# Fitting an antibody to the strands and loops of a PilZ domain

A surface that mixes exposed hydrophobic side chains with charges poses a double problem: a binder must cover the former without stranding the latter away from water. The site on this PilZ domain-containing protein from Sphingomonas is such a surface, and the binder is an antibody Fv.

Target sequence: MNTHRGPVADAGKDRLDRRYSNRTAMSLPAVLITSLADEHPAIIQNVSTLGFKLRSEYRVTVGRFLSLNIPGLTAYSGWVAWSYLDQFGLDVANAIPEPVIEHIIAMALQASEGVHHEVKRRNLGI

Starting design: VH: QVQLVQSGAEVKKPGASVKVSCKASGYTSNKDPINWVRQAPGQGLEWMGEITLARDFSYYDEKFQGRVTMTRDTSISTAYMELSRLRSDDTAVYYCARAKIKRQPPKLYWGQGTTVTVSS VL: DIQMTQSPSFLSASVGDRVTITCRASQSIDDYLAWYQQKPEKAPKRLIYKASRLASGVPSRFSGSGSGTEFTLTISSLQPEDFATYYCQQTDYQDLTFGQGTKLEIK

Modelled complex:
């Protein structure tokens, strides 16, 4: 259910192309922080200079504030641009620099490698 | 240490408006989200809405849509909540709450409350 | 949308007692529930988040449990400063909803 409760955040005014189908795909754990300081887990599915595509059990509302805390980085504040099923787009207040995007992609690769290492060790009887 | 100080108590007639202020001091950021919550006498807490950033990024609960306006002036670290067309059932204590999201764990800091009485 | 119902509405207990307050959600909110304490003429203070996690600076005599639709706040040994009204809050939806409160009084 995508019900607006108030004014839409002015992150670039009526940004109709906030969802990017050709972004680099990834699977990186992160934490959503609400305006009331509640924490919810999420998975970053892709990132660009304009924001994030996320998956979460948390039921977001379009236009609401969220901050995204990526372990090892600062929090990225923004607003829910769209929501569909367990996925949503978060438009960020300030563009994410390209070096930071590269770092986030590298972090996602490390997280993926860590998961594979843990599964391999258990499968080998470690 | 974050402190939030709200404006003083107000007595209003039905149909009037009230504007409550919430000034922050201590270790705060002009990017911290600010919420407004009210509590009618003998009742529970009711979330009214949020405002982030100095440029009036806000979202209001549907109950208050059209009657509430939340703004902020980051130059004096102050947020405002204005409620118009007051009714007797708007009599409540109004609280601001600021989230410090760069803290681990994140923490919510509350103002002392502002009593608004609406009576004929 | 989500209704949060607390029981009991009033609770009378003695210092040292173990007290339990229950919160019921009208639909599943997994473990996304917070508990607040509010003393007379004071702002609310968060005690518990994510159903069972203790907020910073909150005494360990407070604990929370539950998931889905049923949640419990427990005070293992009631202290004089625990007189307050306690509220549960669902944190699963951004349309935040509080319970009606449980007022805890000393006998």
């Amino acid at each position: 259910m995508n019900t607006h409760r108030g004014p839409v955040a002015d992150a670039g005014k009526d940004r109709l192309d906030r969802r990017y189908s050709n972004r680099t795909a990834m699977s990186l754990p992160a934490v959503l922080i609400t305006s009331l300081a509640d924490e919810h887990p999420a998975i970053i599915q892709n990132v660009s200079t304009l924001g994030f595509k996320l998956r979460s059990e948390y039921r977001v509302t379009v236009g609401r504030f969220l901050s995204l805390n990526i372990p090892g980085l600062t929090a990225y504040s923004g607003w829910v641009a769209w929501s569909y099923l367990d996925q949503f787009g978060l438009d960020v207040a300030n563009a994410i620099p390209e070096p930071v995007i590269e770092h986030i992609i590298a972090m996602a690769l490390q997280a993926s490698e860590g998961v594979h290492h843990e599964v391999k060790r258990r499968n080998l009887g470690i | 240490q974050v402190q939030l100080v709200q404006s003083g108590a107000e007595v209003k007639k039905p149909g009037a408006s009230v504007k409550v202020s919430c000034k922050a001091s201590g270790y705060t950021s002009n990017k911290d989200p600010i919420n407004w919550v009210r509590q009618a006498p003998g009742q529970g807490l009711e979330w009214m809405g949020e405002i982030t950033l100095a440029r009036d990024f806000s979202y209001y609960d549907e109950k208050f849509q059209g009657r509430v306006t939340m703004t902020r002036d980051t130059s004096i670290s102050t947020a405002y909540m204005e409620l118009s067309r007051l009714r007797s059932d708007d009599t409540a204590v109004y609280y601001c709450a600021r989230a410090k999201i760069k803290r681990q764990p994140p923490k919510l800091y509350w103002g002392q409350g502002t009593t608004v009485t609406v009576s004929s | 949308d989500i209704q949060m119902t607390q029981s009991p509405s009033f609770l009378s207990a003695s210092v040292g007692d173990r007290v339990t307050i229950t919160c019921r959600a009208s639909q599943s909110i997994d473990d996304y529930l917070a508990w607040y304490q509010q003393k007379p003429e004071k702002a609310p203070k968060r005690l518990i988040y994510k159903a069972s996690r203790l907020a910073s600076g909150v005494p360990s005599r407070f604990s929370g449990s539950g998931s889905g639709t049923e949640f419990t706040l427990t005070i293992s040994s009631l202290q004089p400063e625990d007189f307050a009204t306690y509220y549960c809050q669902q944190t699963d939806y951004q349309d935040l909803t509080f319970g009606q409160g449980t007022k805890l009084e000393i006998k």

All structures and binding effects here are evaluated by computer rather than measured. Numbering is sequential along each chain. Binder residues are labelled heavy or light, and all others belong to the target. Each trial modifies the working design, the best so far.

## The light-chain rim and the surface around F65

The model suggests that light D30N, trial 1, leaves affinity about where it was. The aspartate lies near the like-charged target E57, whereas the asparagine makes no lasting contact. Any repulsion here seems to cost little, and light D30 stays.

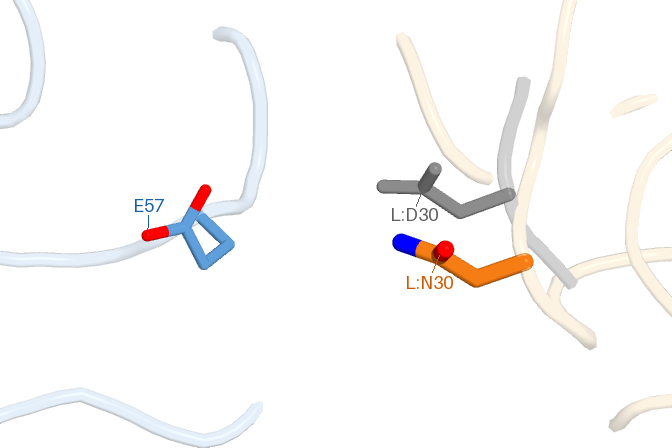
Light D30N beside target E57, with the old side chain gray, the new one orange and the target blue. Only one of the repeated predictions is pictured each time, with dashes for its possible hydrogen bonds; the text goes by what most predictions agree on, which may be fewer bonds.

If the binder takes heavy Y59A + heavy I101L + light Y93A + light D95I in trial 2, it is predicted to bind far less strongly. The alanines give up heavy Y59's packing against R5, T61, G63 and R64, and light Y93's hydrogen bond to R59. Heavy L101 keeps F65 but trades I33 and S67 for A37, light I95 finds no stable partner, and the binder shifts. No single substitution can be blamed, and none is kept.

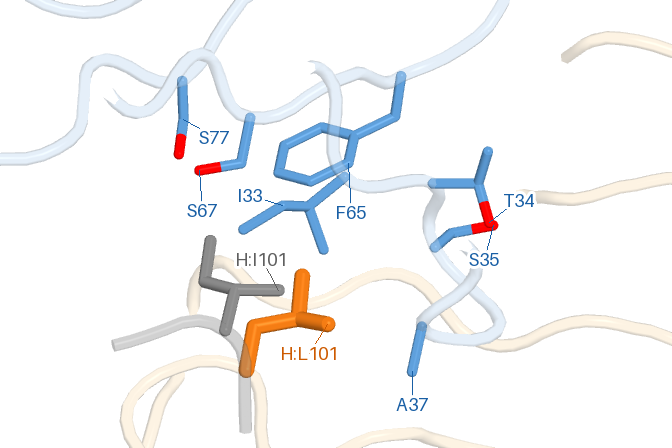
Heavy I101L with target I33, A37, F65 and S67.

Following heavy P33N in trial 3, the modelled complex shows greatly impaired binding. Proline rests against S35 and F65, while asparagine only grazes F65. The binder moves, and heavy F57 leaves W79. The compact, rigid ring probably helps seat its loop, and it is retained.

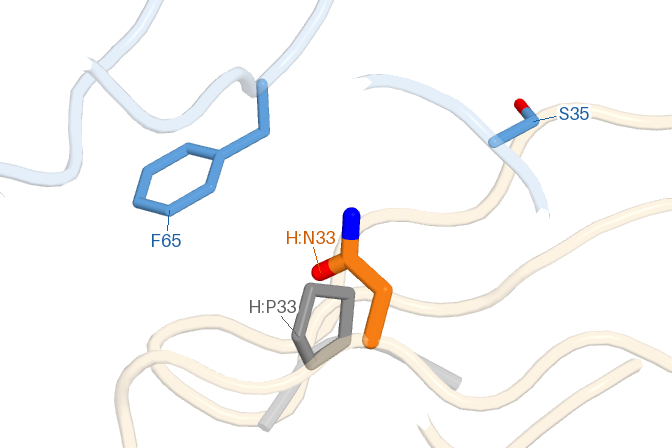
Heavy P33N with target S35 and F65.

Trial 4 enters heavy K31T + heavy P33Y + heavy I101L + heavy Q104L; relative to the working design, predicted binding deteriorates sharply. Heavy Y33 hydrogen-bonds to the backbone of I33 and S67, heavy L104 lies against V31, I33 and N69, and heavy T31 remains peripheral. However, heavy L101 lacks the F65 contact, and in the shifted complex heavy N35 loses its hydrogen bonds to S35. The new contacts apparently cannot replace the old, and the set is dropped.

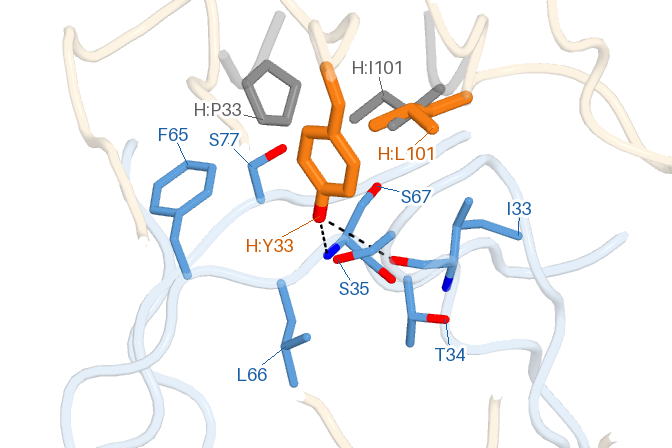
Heavy P33Y + heavy I101L with target I33, T34, S35, F65 and S67.

## Around L36, R59 and R64

The verdict on light L96Y, trial 5, is poorer predicted binding. Tyrosine keeps leucine's contact with L36 and adds a hydrogen bond to R64. Yet the binder moves, parting heavy W47 from R64 and breaking light T91's backbone hydrogen bond to H40. The ring may be too bulky here, so leucine remains.

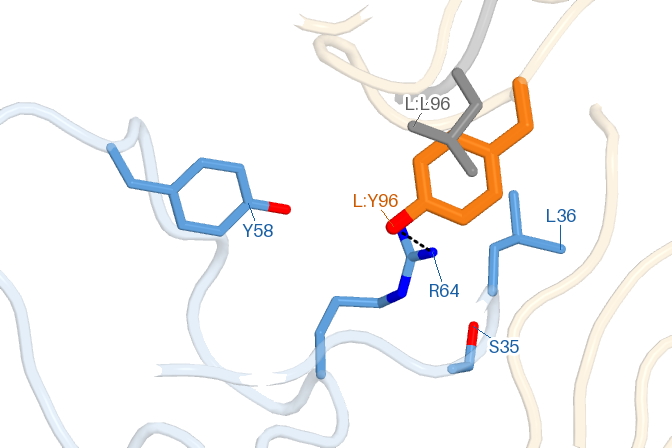
Light L96Y with target S35, L36, Y58 and R64.

In trial 6, the model suggests that heavy T52A + light D92Y leaves affinity higher than before. Heavy A52 still touches F65. Light Y92 exchanges a salt bridge with R59 for packing while preserving their backbone hydrogen bond. Elsewhere, heavy L53 gains A93 and light Y93 loses its hydrogen bond to R59. The salt bridge appears dispensable, although the credit cannot be divided. Both substitutions enter the working design.

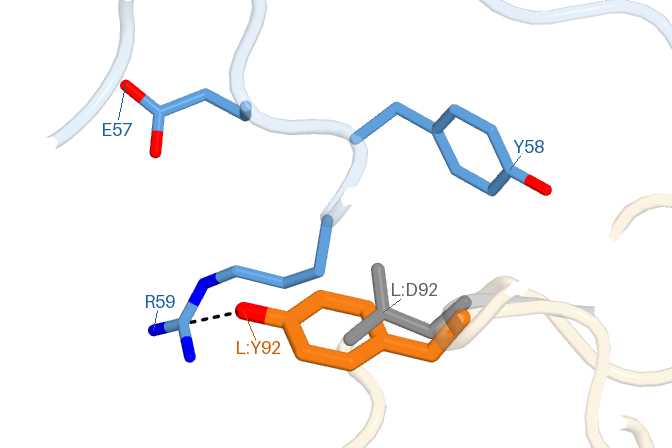
Light D92Y with target E57, Y58 and R59.

If this design receives light Y93W in trial 7, it is expected to bind much less strongly. Either ring lies against R59, but with tryptophan the binder shifts, separating heavy A52 from F65 and heavy L53 from A93. Accommodating the larger ring may disturb distant packing. Tyrosine stays.

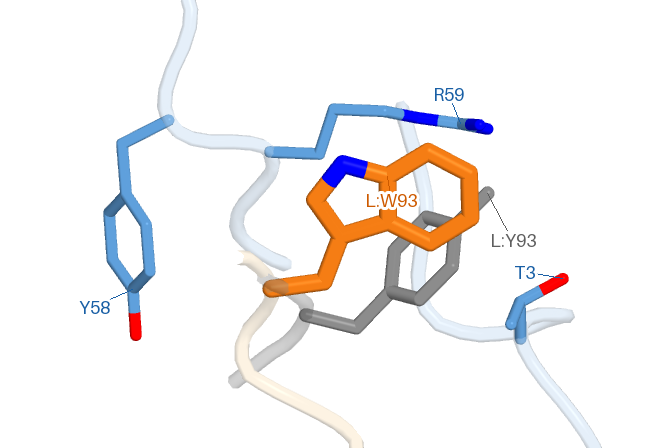
Light Y93W with target T3, Y58 and R59.

Following heavy N35R + heavy F57Y + heavy L108F + light Y32H in trial 8, computed binding is impaired. Heavy R35 still hydrogen-bonds to S35, but no longer to its backbone. Heavy Y57 keeps W79, heavy F108 reaches A37 as well as L36, and light H32 leaves H40 for D38, E39 and Y58. In the altered pose, heavy E50 loses its hold on S35. Disruption around that serine may contribute, and the set is discarded.

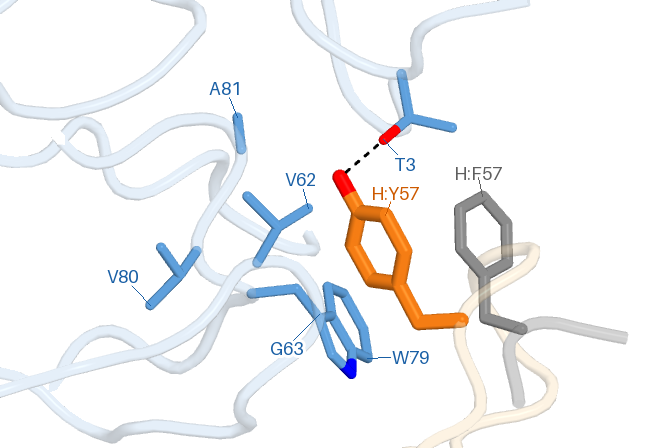
Heavy F57Y near target G63 and W79, with the old binder superposed on the new pose.

Trial 9 enters light Y92Q; relative to the working design, predicted binding improves. Glutamine gives up packing against R59, keeps the backbone pairing with it, and adds a hydrogen bond to the backbone of E57. Light D95 also gains a hydrogen bond to T61. A flexible, neutral amide plausibly suits this loop's available backbone groups, and it is carried forward.

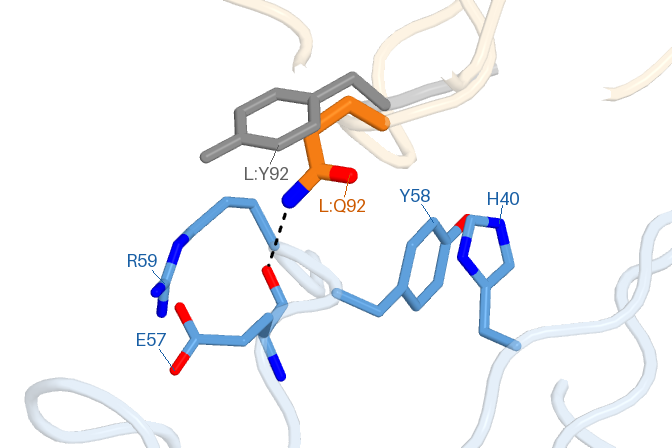
Light Y92Q with target H40, E57, Y58 and R59.

## The stretch from I33 to A37

For heavy L108I, trial 10, the prediction comes down to much poorer binding. Isoleucine keeps L36 and adds A37, but the binder shifts, taking heavy W47 off R64 and heavy A52 and heavy L53 off F65. Branching nearer the backbone may make even this isomer a poor fit. Leucine is kept.

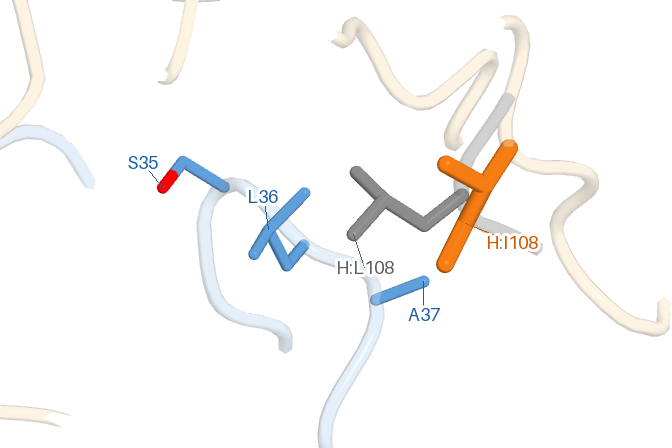
Heavy L108I with target S35, L36 and A37.

The model suggests that heavy E50D + heavy D56S, trial 11, leaves affinity far lower. Heavy D50 preserves the hydrogen bond to S35 and the salt bridge with R64, but loses glutamate's packing against R64 and its bond to the F65 backbone. Heavy position 56 has no lasting contact in either form, so the shortened acid is the likelier cause. Neither is adopted.

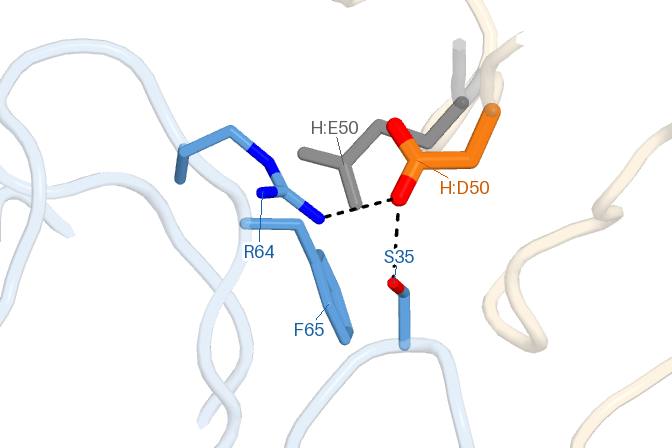
Heavy E50D with target S35, R64 and F65.

If the binder carries heavy I101V + light L96I, as in trial 12, it is predicted to bind far more weakly. Heavy V101 keeps I33 and adds S67, and light I96 still meets L36, while heavy L53 loses F65 and W79. These modest changes do not readily explain so large a loss. The pair is set aside.

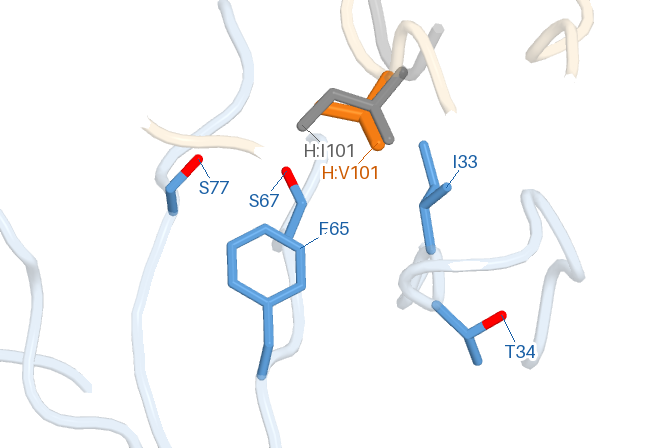
Heavy I101V with target I33, F65 and S67.

## From R64 toward W79

Following heavy P33V + heavy N35P + heavy L53I + heavy Y59D in trial 13, the modelled complex shows severely impaired binding. Heavy V33 loses S35, and heavy P35 cannot make asparagine's hydrogen bonds to it. Heavy I53 withdraws from the patch around W79. Heavy D59 abandons T61, G63 and R64 for a salt bridge with R5, and R64 switches its own salt bridge from heavy E50 to light D95. Any of these changes could matter, and the working design stands.

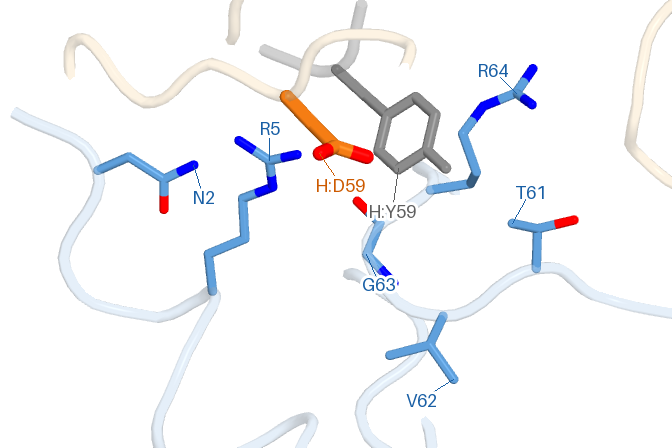
Heavy Y59D with target R5, T61, G63 and R64.

Trial 14 enters heavy Y59P + light L96M; computed binding persists about unchanged. Of tyrosine's partners, proline keeps only R64, while methionine takes over the L36 contact. Added packing by heavy E50 against S35 and F65 may compensate. The pair is not carried forward.

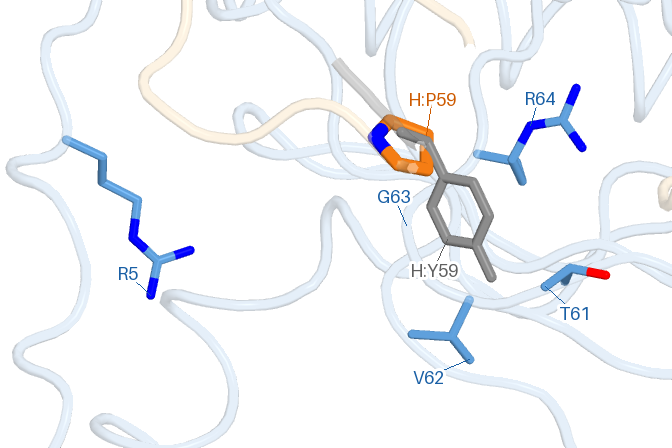
Heavy Y59P with target T61, G63 and R64.

The verdict on heavy D32S + heavy R55K + heavy F57R + light L96V, trial 15, is improved predicted binding. Where heavy R55 only brushes A93, lysine lies against W79 and A93 and hydrogen-bonds to the A93 backbone. Heavy R57 keeps W79 but releases H4 and R5, heavy S32 skims T34, S35 and F65, and light V96 holds L36. The lysine's contacts may outweigh packing lost by heavy A52 and heavy L53, but no variant isolates it. All four substitutions are kept.

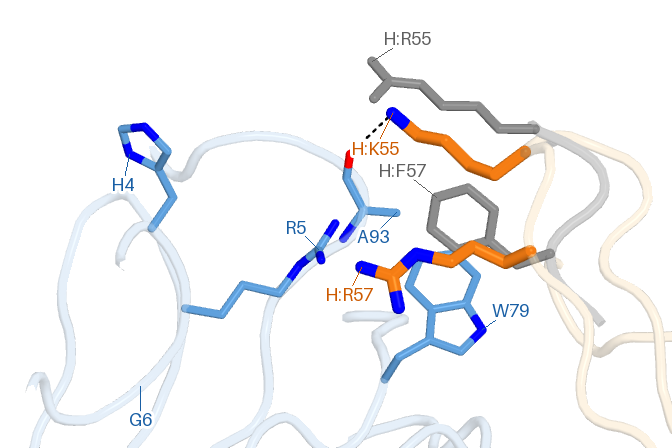
Heavy F57R + heavy R55K with target H4, R5, W79 and A93.

## The whole interface

The best design comes from trial 15 and is predicted to bind far better than the start. It carries heavy D32S + heavy T52A + heavy R55K + heavy F57R + light D92Q + light L96V.

Final design: VH: QVQLVQSGAEVKKPGASVKVSCKASGYTSNKSPINWVRQAPGQGLEWMGEIALAKDRSYYDEKFQGRVTMTRDTSISTAYMELSRLRSDDTAVYYCARAKIKRQPPKLYWGQGTTVTVSS VL: DIQMTQSPSFLSASVGDRVTITCRASQSIDDYLAWYQQKPEKAPKRLIYKASRLASGVPSRFSGSGSGTEFTLTISSLQPEDFATYYCQQTQYQDVTFGQGTKLEIK

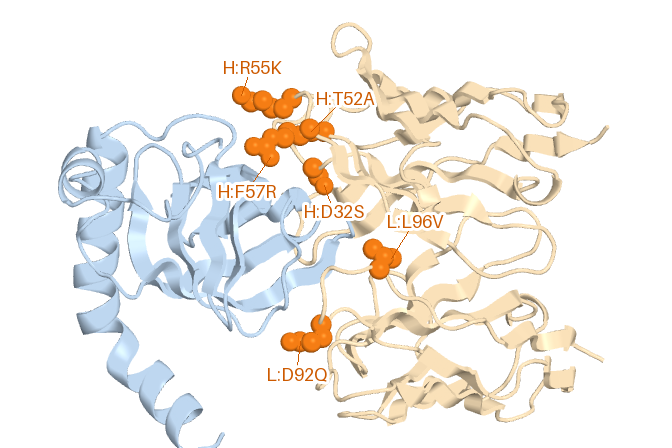
The final complex, with the target pale blue, the binder pale orange and side chains that differ from the start as orange spheres.

The predictions favor a closely fitted center on target S35, R64 and F65: a compact proline at heavy 33, a hydrogen-bonding asparagine at heavy 35 and, probably, glutamate's full reach at heavy 50. Beside it, I33 and L36 are best met by aliphatic side chains, with isoleucine at heavy 101, leucine at heavy 108 and a modest residue such as valine at light 96.

At the edges, the predictions favor hydrogen bonds to the target backbone, from light Q92 and light Q94 along E57 to F65, and possibly from heavy K55 at A93. They disfavor tryptophan at light 93, tyrosine at light 96, isoleucine at heavy 108 and, more generally, substitutions that gain a local contact while displacing the binder from its central ones.